# An antibody Fv interface with MsrB

The target was peptide methionine sulfoxide reductase MsrB.

Target sequence: MDHVTLSEAEWRARLSPAQYHVLREAGTEPAFAGHYYHNKADGIYRCAGCGNVLFDSADKYDSGSGWPSFTRPTAPDRVTEHRDSSHGMTRTEARCARCDGHLGHVFPDGPPPAGLRYCINSLSLDFHSRDESE

Starting Fv, numbered sequentially along each chain: VH: QVQLVQSGAEVKKPGSSVKVSCKASGYNFTGNPISWVRQAPGQGLEYLGIISPYSGGTNYNEKFKGRVTITADKSTSTAYMELSSLRSEDTAVYYCARYGVVEDVAGLLDFVWGQGTMVTVSS VL: DVVMTQSPLSLPVTLGQPASISCRSSQSLLSPMGTESLYWFQQRPGQSPRRLIYEASNRFSGVPDRFSGSGSGTDFTLKISRVEAEDVGVYYCMQAVKLPFTFGQGTKLEIK

This is the structural model for those sequences.
Amino acid sequence: MDHVTLSEAEWRARLSPAQYHVLREAGTEPAFAGHYYHNKADGIYRCAGCGNVLFDSADKYDSGSGWPSFTRPTAPDRVTEHRDSSHGMTRTEARCARCDGHLGHVFPDGPPPAGLRYCINSLSLDFHSRDESE
Amino acid sequence: QVQLVQSGAEVKKPGSSVKVSCKASGYNFTGNPISWVRQAPGQGLEYLGIISPYSGGTNYNEKFKGRVTITADKSTSTAYMELSSLRSEDTAVYYCARYGVVEDVAGLLDFVWGQGTMVTVSS
Amino acid sequence: DVVMTQSPLSLPVTLGQPASISCRSSQSLLSPMGTESLYWFQQRPGQSPRRLIYEASNRFSGVPDRFSGSGSGTDFTLKISRVEAEDVGVYYCMQAVKLPFTFGQGTKLEIK
């Protein structure tokens, strides 16, 4: 996988301020505010920063959490996981494996068989409908 | 800047329906959810539901048991709330509110209310 | 549904004095993503609600710094450091951790 390394100035030029805050500053969009939370269209979710393929709509489910939720990435090498001890919690941070952008967190409360919930900010994602694919 | 302009007051009979409009301007309508909230005279605030104009996806307060329908028209940047089978206890001011992220300002959440629409249900 | 309970429901205050409003939730408002999903709104007489505080402690743009929010989990507080005449109205807390969003009963602030 080709890695993407840009300066923070280059990221600021590429991203909206809200996208930069999530992807580069590990911010979190407000619950239920993201425009992919209710999205049920068939397609692929790419990293909004670098275009890396991250999630397939087939793995998206309604968790009721307020953020887009997936049972798994499209492949194991698309998302990296990191310990996060912030907010008085121990959590697993999910980052884009290609550009290190912050995506969200991984929780062990997902549906069977994997039992995992990838809880992902809409602002970290760029949805590509299969109906509009090349 | 951000404005939500609602349709005018309505007087309705029990058993009929009402459809309130909420025209949005000054922001990316498609990318931001719209919520509906009502307030009966002298009472507090009660949440009705939310729509994502991007997908048309909705969530409703179960209290209304399918009487509420929320829709959005992206081409006119307008959200609608329809409440059917009206009862006298549905007399209230109905508000739309934008609940979303301001994409041009890092980390800023916005929560902007419309002016409200009085719906009076009387026989 | 998450039950939101405000106290007091009526709050007479002398002009220039501090005011404090409590909001308690029936369950924790700390989201899995680490945010406190608690909001405060002000409704002046005859007006629509207006935004004050998001995520428990952050002022919306244009909100005077005499308003502050605090709290976590199930217990939250809105404070006004020095009440002004324009602060008269009803204050509502709202949770956004779970749909449907729910509001406290409201606290009516009046000048003595």

All structures and outcomes were computed predictions, and none was measured in an assay.

## The VL loops

In the first step, VL Pro32→Ala/Leu99→Ala/Phe101→Leu amounted to a predicted loss for binding. The smaller side chains kept their partners, target Phe107 for VL position 32 and target Phe32 for the others, but may have covered these rings less fully. VH Asn59 also lost its hydrogen bond to target His38.

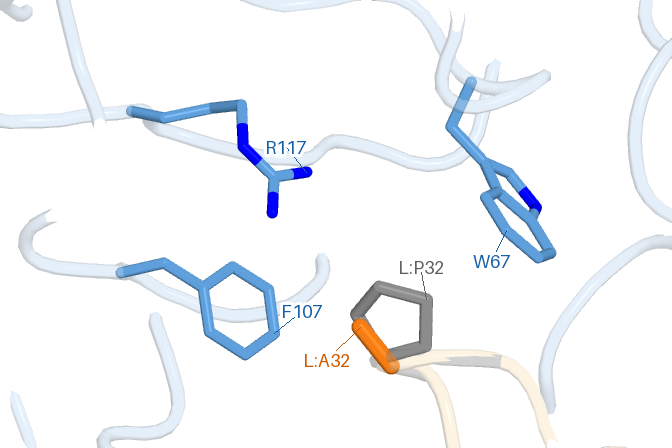
VL Pro32→Ala near target Trp67, Phe107 and Arg117, with the old side chain gray, the new orange and target residues blue. Each close-up shows one of several predicted models, with close polar atoms joined by dashes; only those that persist from model to model count as bonds in the text.

Compared with the parent sequence, the best design so far, the Fv carrying VL Ser31→Pro/Gly34→Asp/Ala96→Tyr showed lower predicted affinity. VL position 34 exchanged a backbone hydrogen bond to target His87 for packing on Thr28 and Trp67, while the other two sites kept their contacts. Adding proline and removing glycine may have constrained CDR-L1.

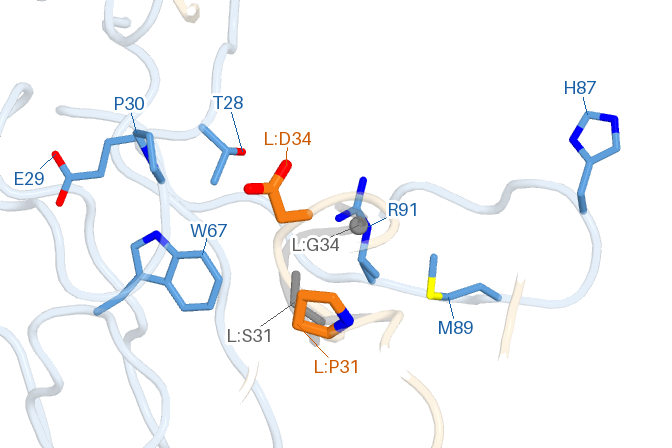
VL Ser31→Pro/Gly34→Asp near target Thr28, Trp67 and His87.

## The VH loops and neighboring VL sites

Relative to the parent sequence, VH Gly31→Asp/Ala106→Pro strengthened the modeled association and was carried forward. VH Asp31 remained peripheral, and VH Pro106 lay against target Pro17 as alanine had. New hydrogen bonds joined the VH Thr30 backbone to target His35 and VH Glu103 to target Ser16, the latter perhaps because proline stiffened CDR-H3.

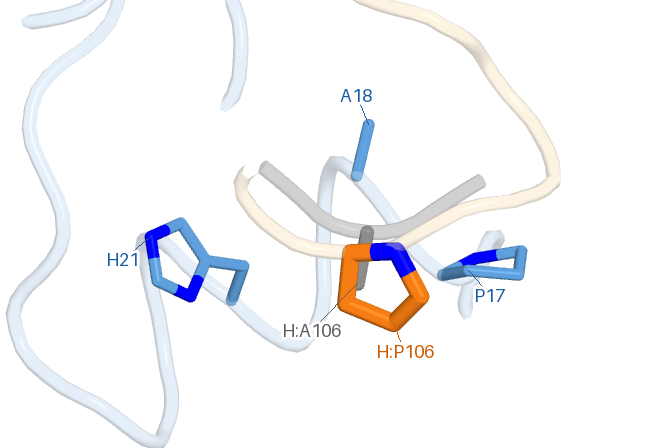
VH Ala106→Pro beside target Pro17, Ala18 and His21.

VH Tyr54→Leu/Tyr99→Ala with VL Ser31→His was strongly unfavorable for predicted binding, and the Fv could not be placed reliably. Previously, VH Tyr54 had covered target His35, Tyr36 and Asn39, VH Tyr99 had hydrogen-bonded to the target Ala31 backbone, and VL Ser31 had touched target Trp67. Losing two aromatic rings plausibly removed much of this support.

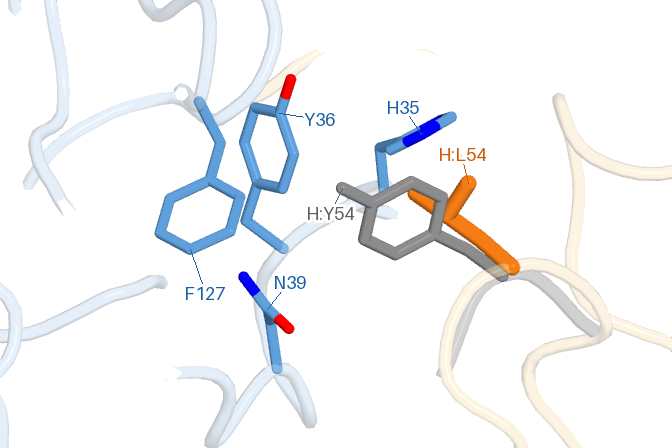
VH Tyr54→Leu, laid onto the parent's pose, near target His35, Tyr36 and Asn39.

When VH Ser55→Thr/Glu103→Val/Pro106→Val was modeled, the complex was destabilized. VH position 103 lost its hydrogen bonds to target Ser16 and Ala18, and VH position 106 left target Pro17. New packing of VH Thr55 on target Asn39 apparently could not offset the loosening of CDR-H3.

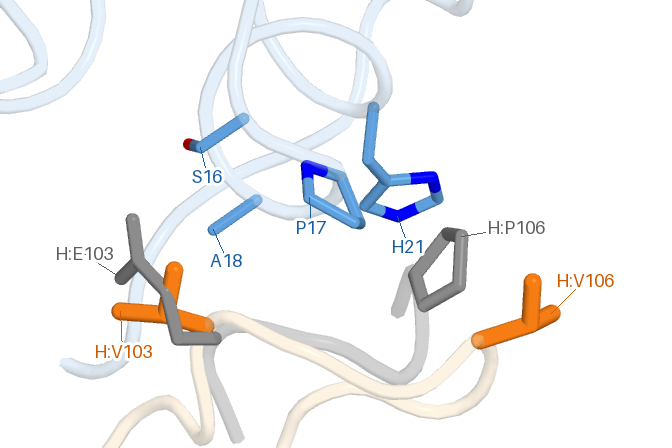
VH Glu103→Val/Pro106→Val near target Ser16, Pro17 and Ala18.

For VH Asp31→His/Gly57→Thr, the computed verdict was a large loss. The new side chains reached target His35 and His38, respectively, which their predecessors had only grazed. However, the hydrogen bonds from VH Asn59 and VH Glu103 to target His38 and Ser16 disappeared, suggesting that packing came at the expense of polar contacts.

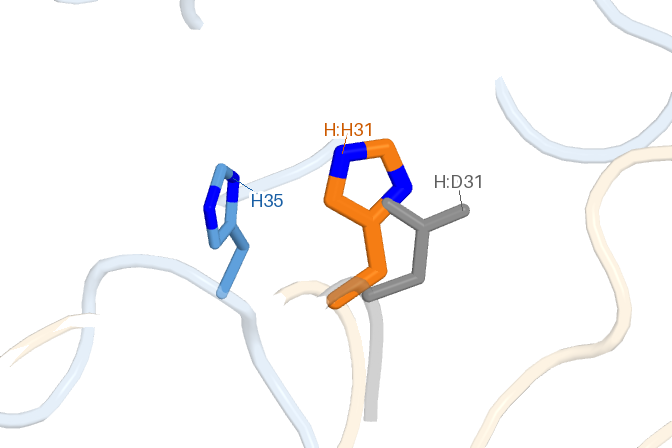
VH Asp31→His beside target His35.

The next step, VH Gly57→Arg/Leu109→Asn, represented a predicted loss. The arginine met target His38 and Lys40, where like charges probably repelled, while VH Asn109 retained contact with target Pro30. The hydrogen bonds of VH Thr30 and VH Asn59 and the packing of VH Pro106 were lost.

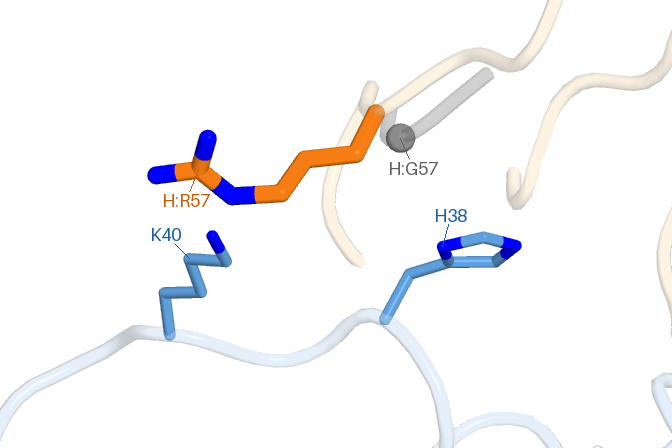
VH Gly57→Arg near target His38 and Lys40.

Against the parent sequence, the Fv carrying VH Thr30→Asp/Tyr99→Val and VL Pro32→Phe showed much lower predicted affinity. Short and lacking a hydroxyl, VH Val99 reproduced neither the tyrosine's packing on target Pro30 and Ala33 nor its bond to Ala31. VH positions 30 and 59 also lost hydrogen bonds, although VL Phe32 added contacts with target Ser65 and Arg117.

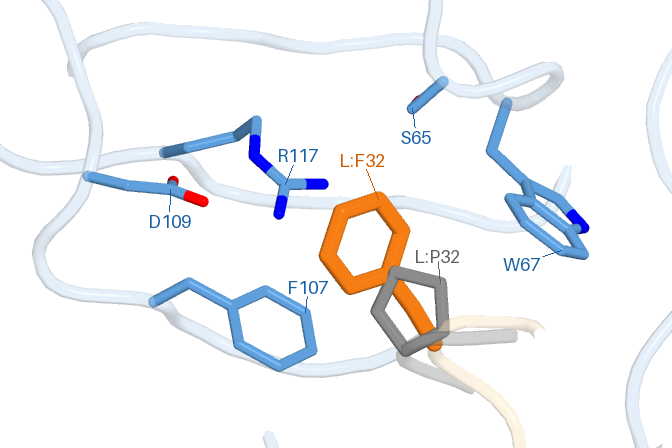
VL Pro32→Phe near target Ser65, Phe107 and Arg117.

## Around target Pro30, Phe32 and Ala33

VH Tyr54→His/Gly57→Leu/Gly100→Trp greatly weakened the modeled association, leaving no dependable binding geometry. The glycines had sat at the margins of target His38 and Ala33. Bulky replacements may have crowded those sites, while histidine offered a smaller ring than tyrosine.

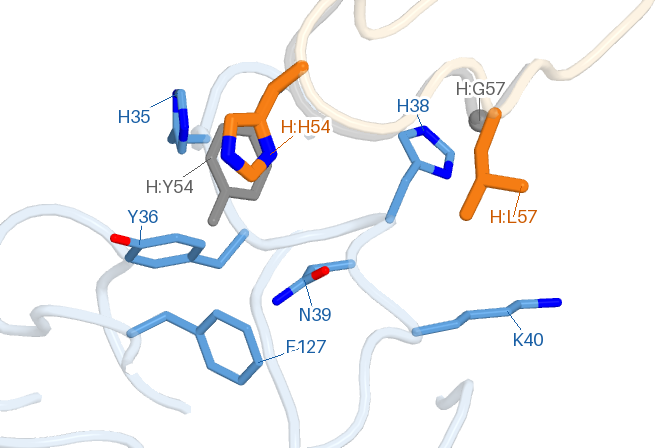
VH Tyr54→His/Gly57→Leu with target His35, Tyr36 and His38.

VH Ile50→Arg/Asp104→Val with VL Met33→Thr was highly unfavorable for predicted binding, and the new contacts could not be assigned. VL Met33 had reached target Thr28, Trp67 and Cys119, a span probably beyond threonine. Introducing a charge at VH position 50, near the nonpolar target Phe32, may also have hurt.

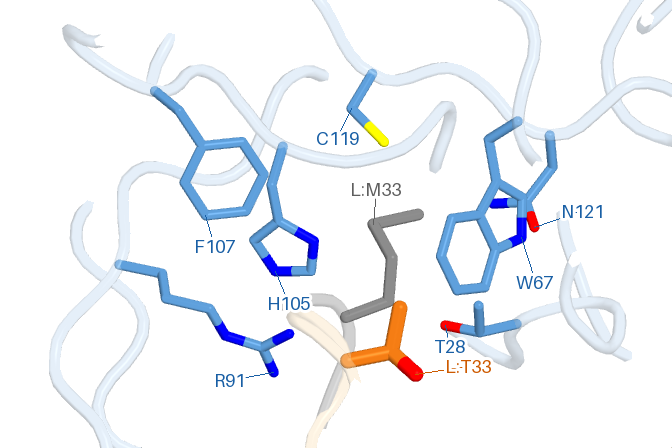
VL Met33→Thr with target Thr28, Trp67 and Cys119.

Modeling VH Asn32→Tyr with VL Ala96→Ile/Leu99→Ile severely destabilized the complex and left its arrangement uncertain. VL Leu99 had rested on target Phe32, while the other two residues skirted target Ala31 to Ala33. Extra bulk or altered branching perhaps fitted this stretch poorly.

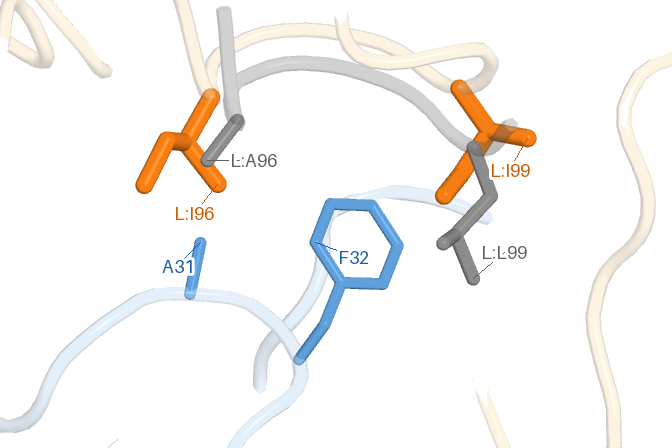
VL Ala96→Ile/Leu99→Ile with target Ala31 and Phe32.

For VL Gly34→His/Tyr39→Arg/Leu99→Phe, the prediction was a large loss, without a trustworthy structure. The original residues had lain near target His87, Pro30 and Phe32, respectively. Crowding or the added charge could have contributed, but no contacts were available to decide.

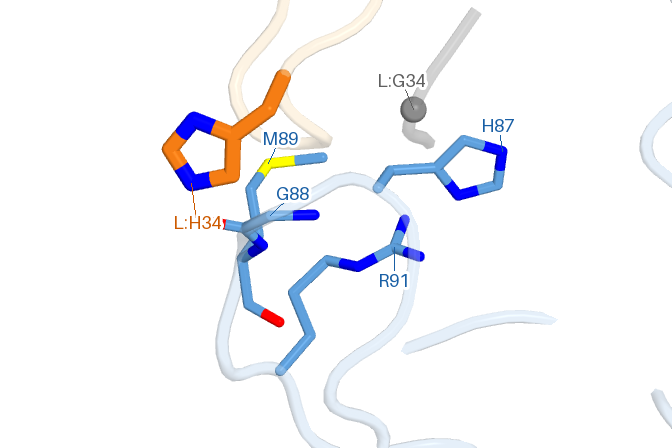
VL Gly34→His, laid onto the parent's pose, near target His87, Met89 and Arg91.

VH Tyr54→Ser/Val101→Gln amounted to a large predicted loss, again with no reliable placement. Serine removed the ring that had covered target His35 and Tyr36, and glutamine put a polar amide where valine had met target Pro30 and Leu123. Either mutation might have undermined packing.

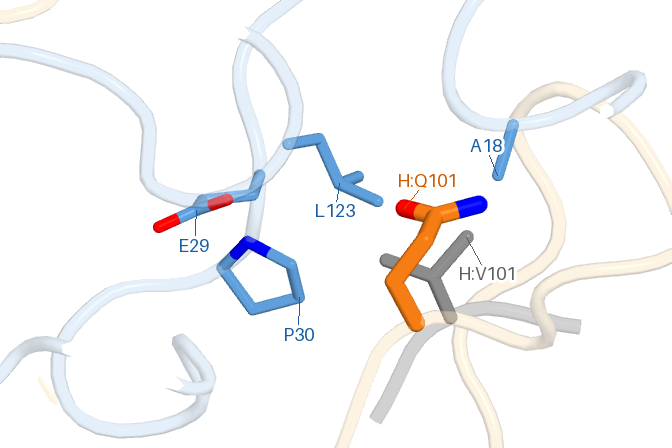
VH Val101→Gln with target Pro30 and Leu123.

## CDR-H2, CDR-H3 and CDR-L1

Compared with the parent sequence, the Fv carrying VH Ser52→Asn/Leu109→Asp and VL Glu36→Met gained predicted affinity and became the new parent. Where serine had made little contact, VH Asn52 hydrogen-bonded to the backbone of target Gly34 and His35 and packed against His38. VH Asp109 stayed on target Pro30, and VL position 36 still had no stable partner. VL Met33 gained contacts with target Thr28 and Phe107, while VH Glu103 lost its backbone bond to target Ala18. Asparagine's longer reach was a plausible cause, although no variant isolated it.

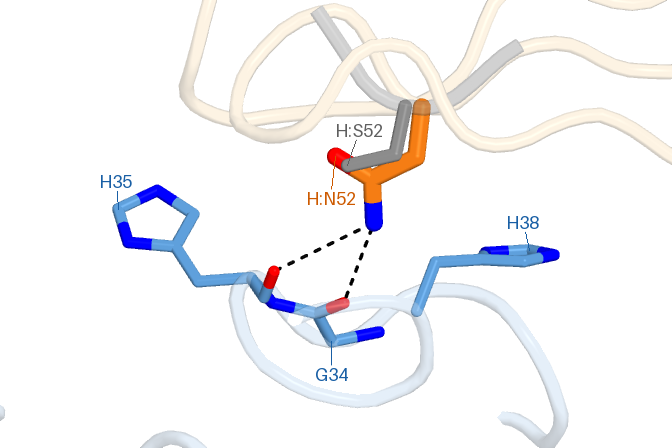
VH Ser52→Asn beside target Gly34, His35 and His38.

Relative to this parent, VH Ser55→Phe/Tyr99→Glu sharply weakened the computed association. VH position 55 shifted from target His38 to His35, Tyr36 and Asn39, possibly displacing VH Tyr54, which lost target Tyr36. VH Glu99 kept none of the tyrosine's contacts with target Pro30 to Ala33, a nonpolar stretch presumably ill suited to a carboxylate.

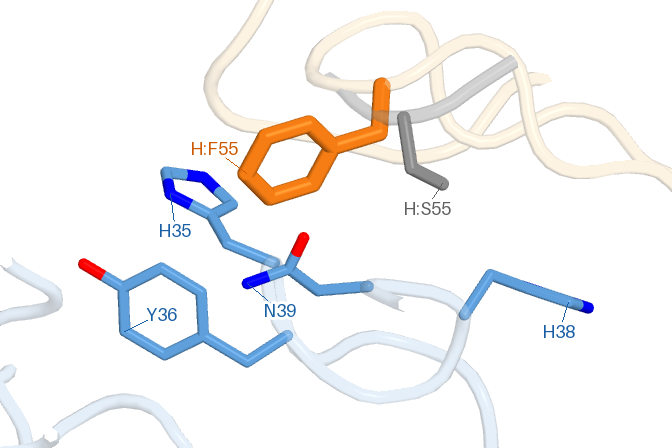
VH Ser55→Phe near target His35, Tyr36, His38 and Asn39.

VH Leu108→Glu/Asp110→Glu with VL Pro32→Val was favorable for predicted binding and was retained. Neither VH position steadily touched the target before or after, and VL Val32 preserved the backbone bond to target Arg91 and packing on Phe107. VH Glu103 regained its backbone bond to target Ala18, but the contacts otherwise explained little.

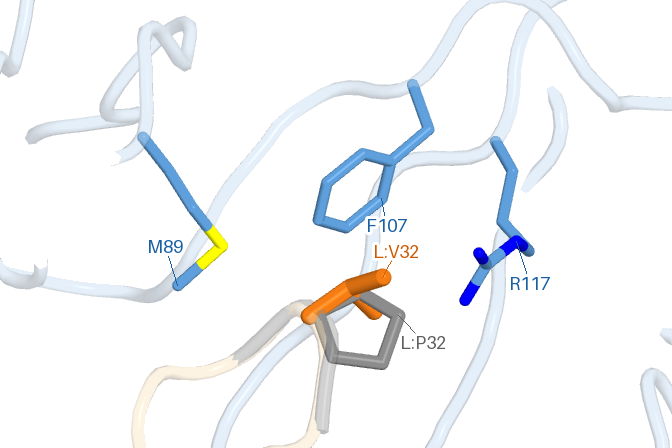
VL Pro32→Val near target Met89, Phe107 and Arg117.

When VH Tyr54→Val/Gly57→Tyr was modeled, the complex was destabilized. VH Val54 merely brushed target His35, giving up Tyr36 and Asn39. VH Tyr57 settled against target His38, but VH Asn52 and VH Asn59 lost their contacts there, suggesting competition for the same space.

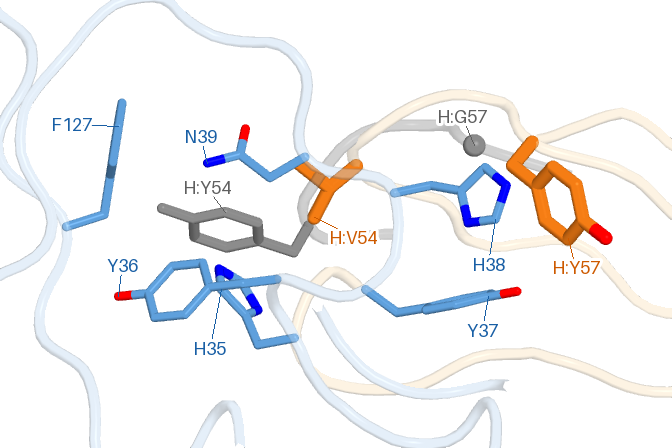
VH Tyr54→Val/Gly57→Tyr near target His35, Tyr36, His38 and Asn39.

## The interface as a whole

The best design combined VH Gly31→Asp/Ser52→Asn/Ala106→Pro/Leu108→Glu/Leu109→Asp/Asp110→Glu with VL Pro32→Val/Glu36→Met. It was predicted to bind far better than the starting Fv, through a confidently modeled interface.

Final sequence: VH: QVQLVQSGAEVKKPGSSVKVSCKASGYNFTDNPISWVRQAPGQGLEYLGIINPYSGGTNYNEKFKGRVTITADKSTSTAYMELSSLRSEDTAVYYCARYGVVEDVPGEDEFVWGQGTMVTVSS VL: DVVMTQSPLSLPVTLGQPASISCRSSQSLLSVMGTMSLYWFQQRPGQSPRRLIYEASNRFSGVPDRFSGSGSGTDFTLKISRVEAEDVGVYYCMQAVKLPFTFGQGTKLEIK

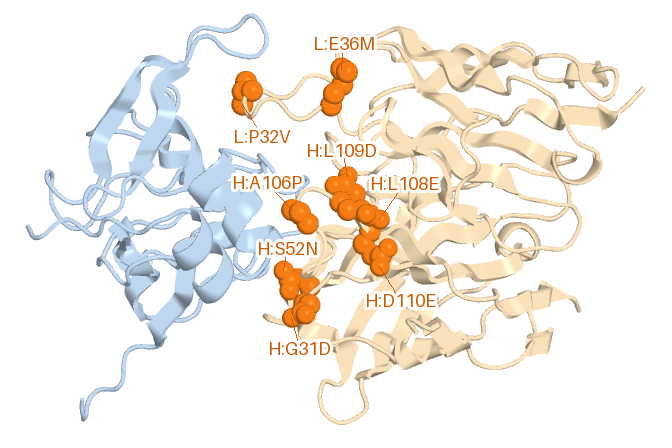
The final complex, with the target pale blue, the Fv pale orange and side chains differing from the start as orange spheres.

Because mutations were always combined, preferences at single positions remained inferences. Along target Pro30 to Ala33, the predictions favored aromatic and aliphatic side chains: VH Tyr99, VH Val101, VL Leu99 and VL Phe101. Along target Gly34 to Asn39, they favored the ring of VH Tyr54, flanked by hydrogen-bonding amides at VH positions 52 and 59. VH Glu103 and VH Pro106 suited target Ser16 to Ala18, while compact VL Val32 and long, flexible VL Met33 suited the surface around target Trp67 and Phe107.

The predictions disfavored designs that replaced VH Tyr54, VH Tyr99 or VL Leu99, enlarged VH Gly57 or VL Gly34, or brought positive charge near target Lys40. They also argued against adding packing at the cost of the hydrogen bond between VH Asn59 and target His38.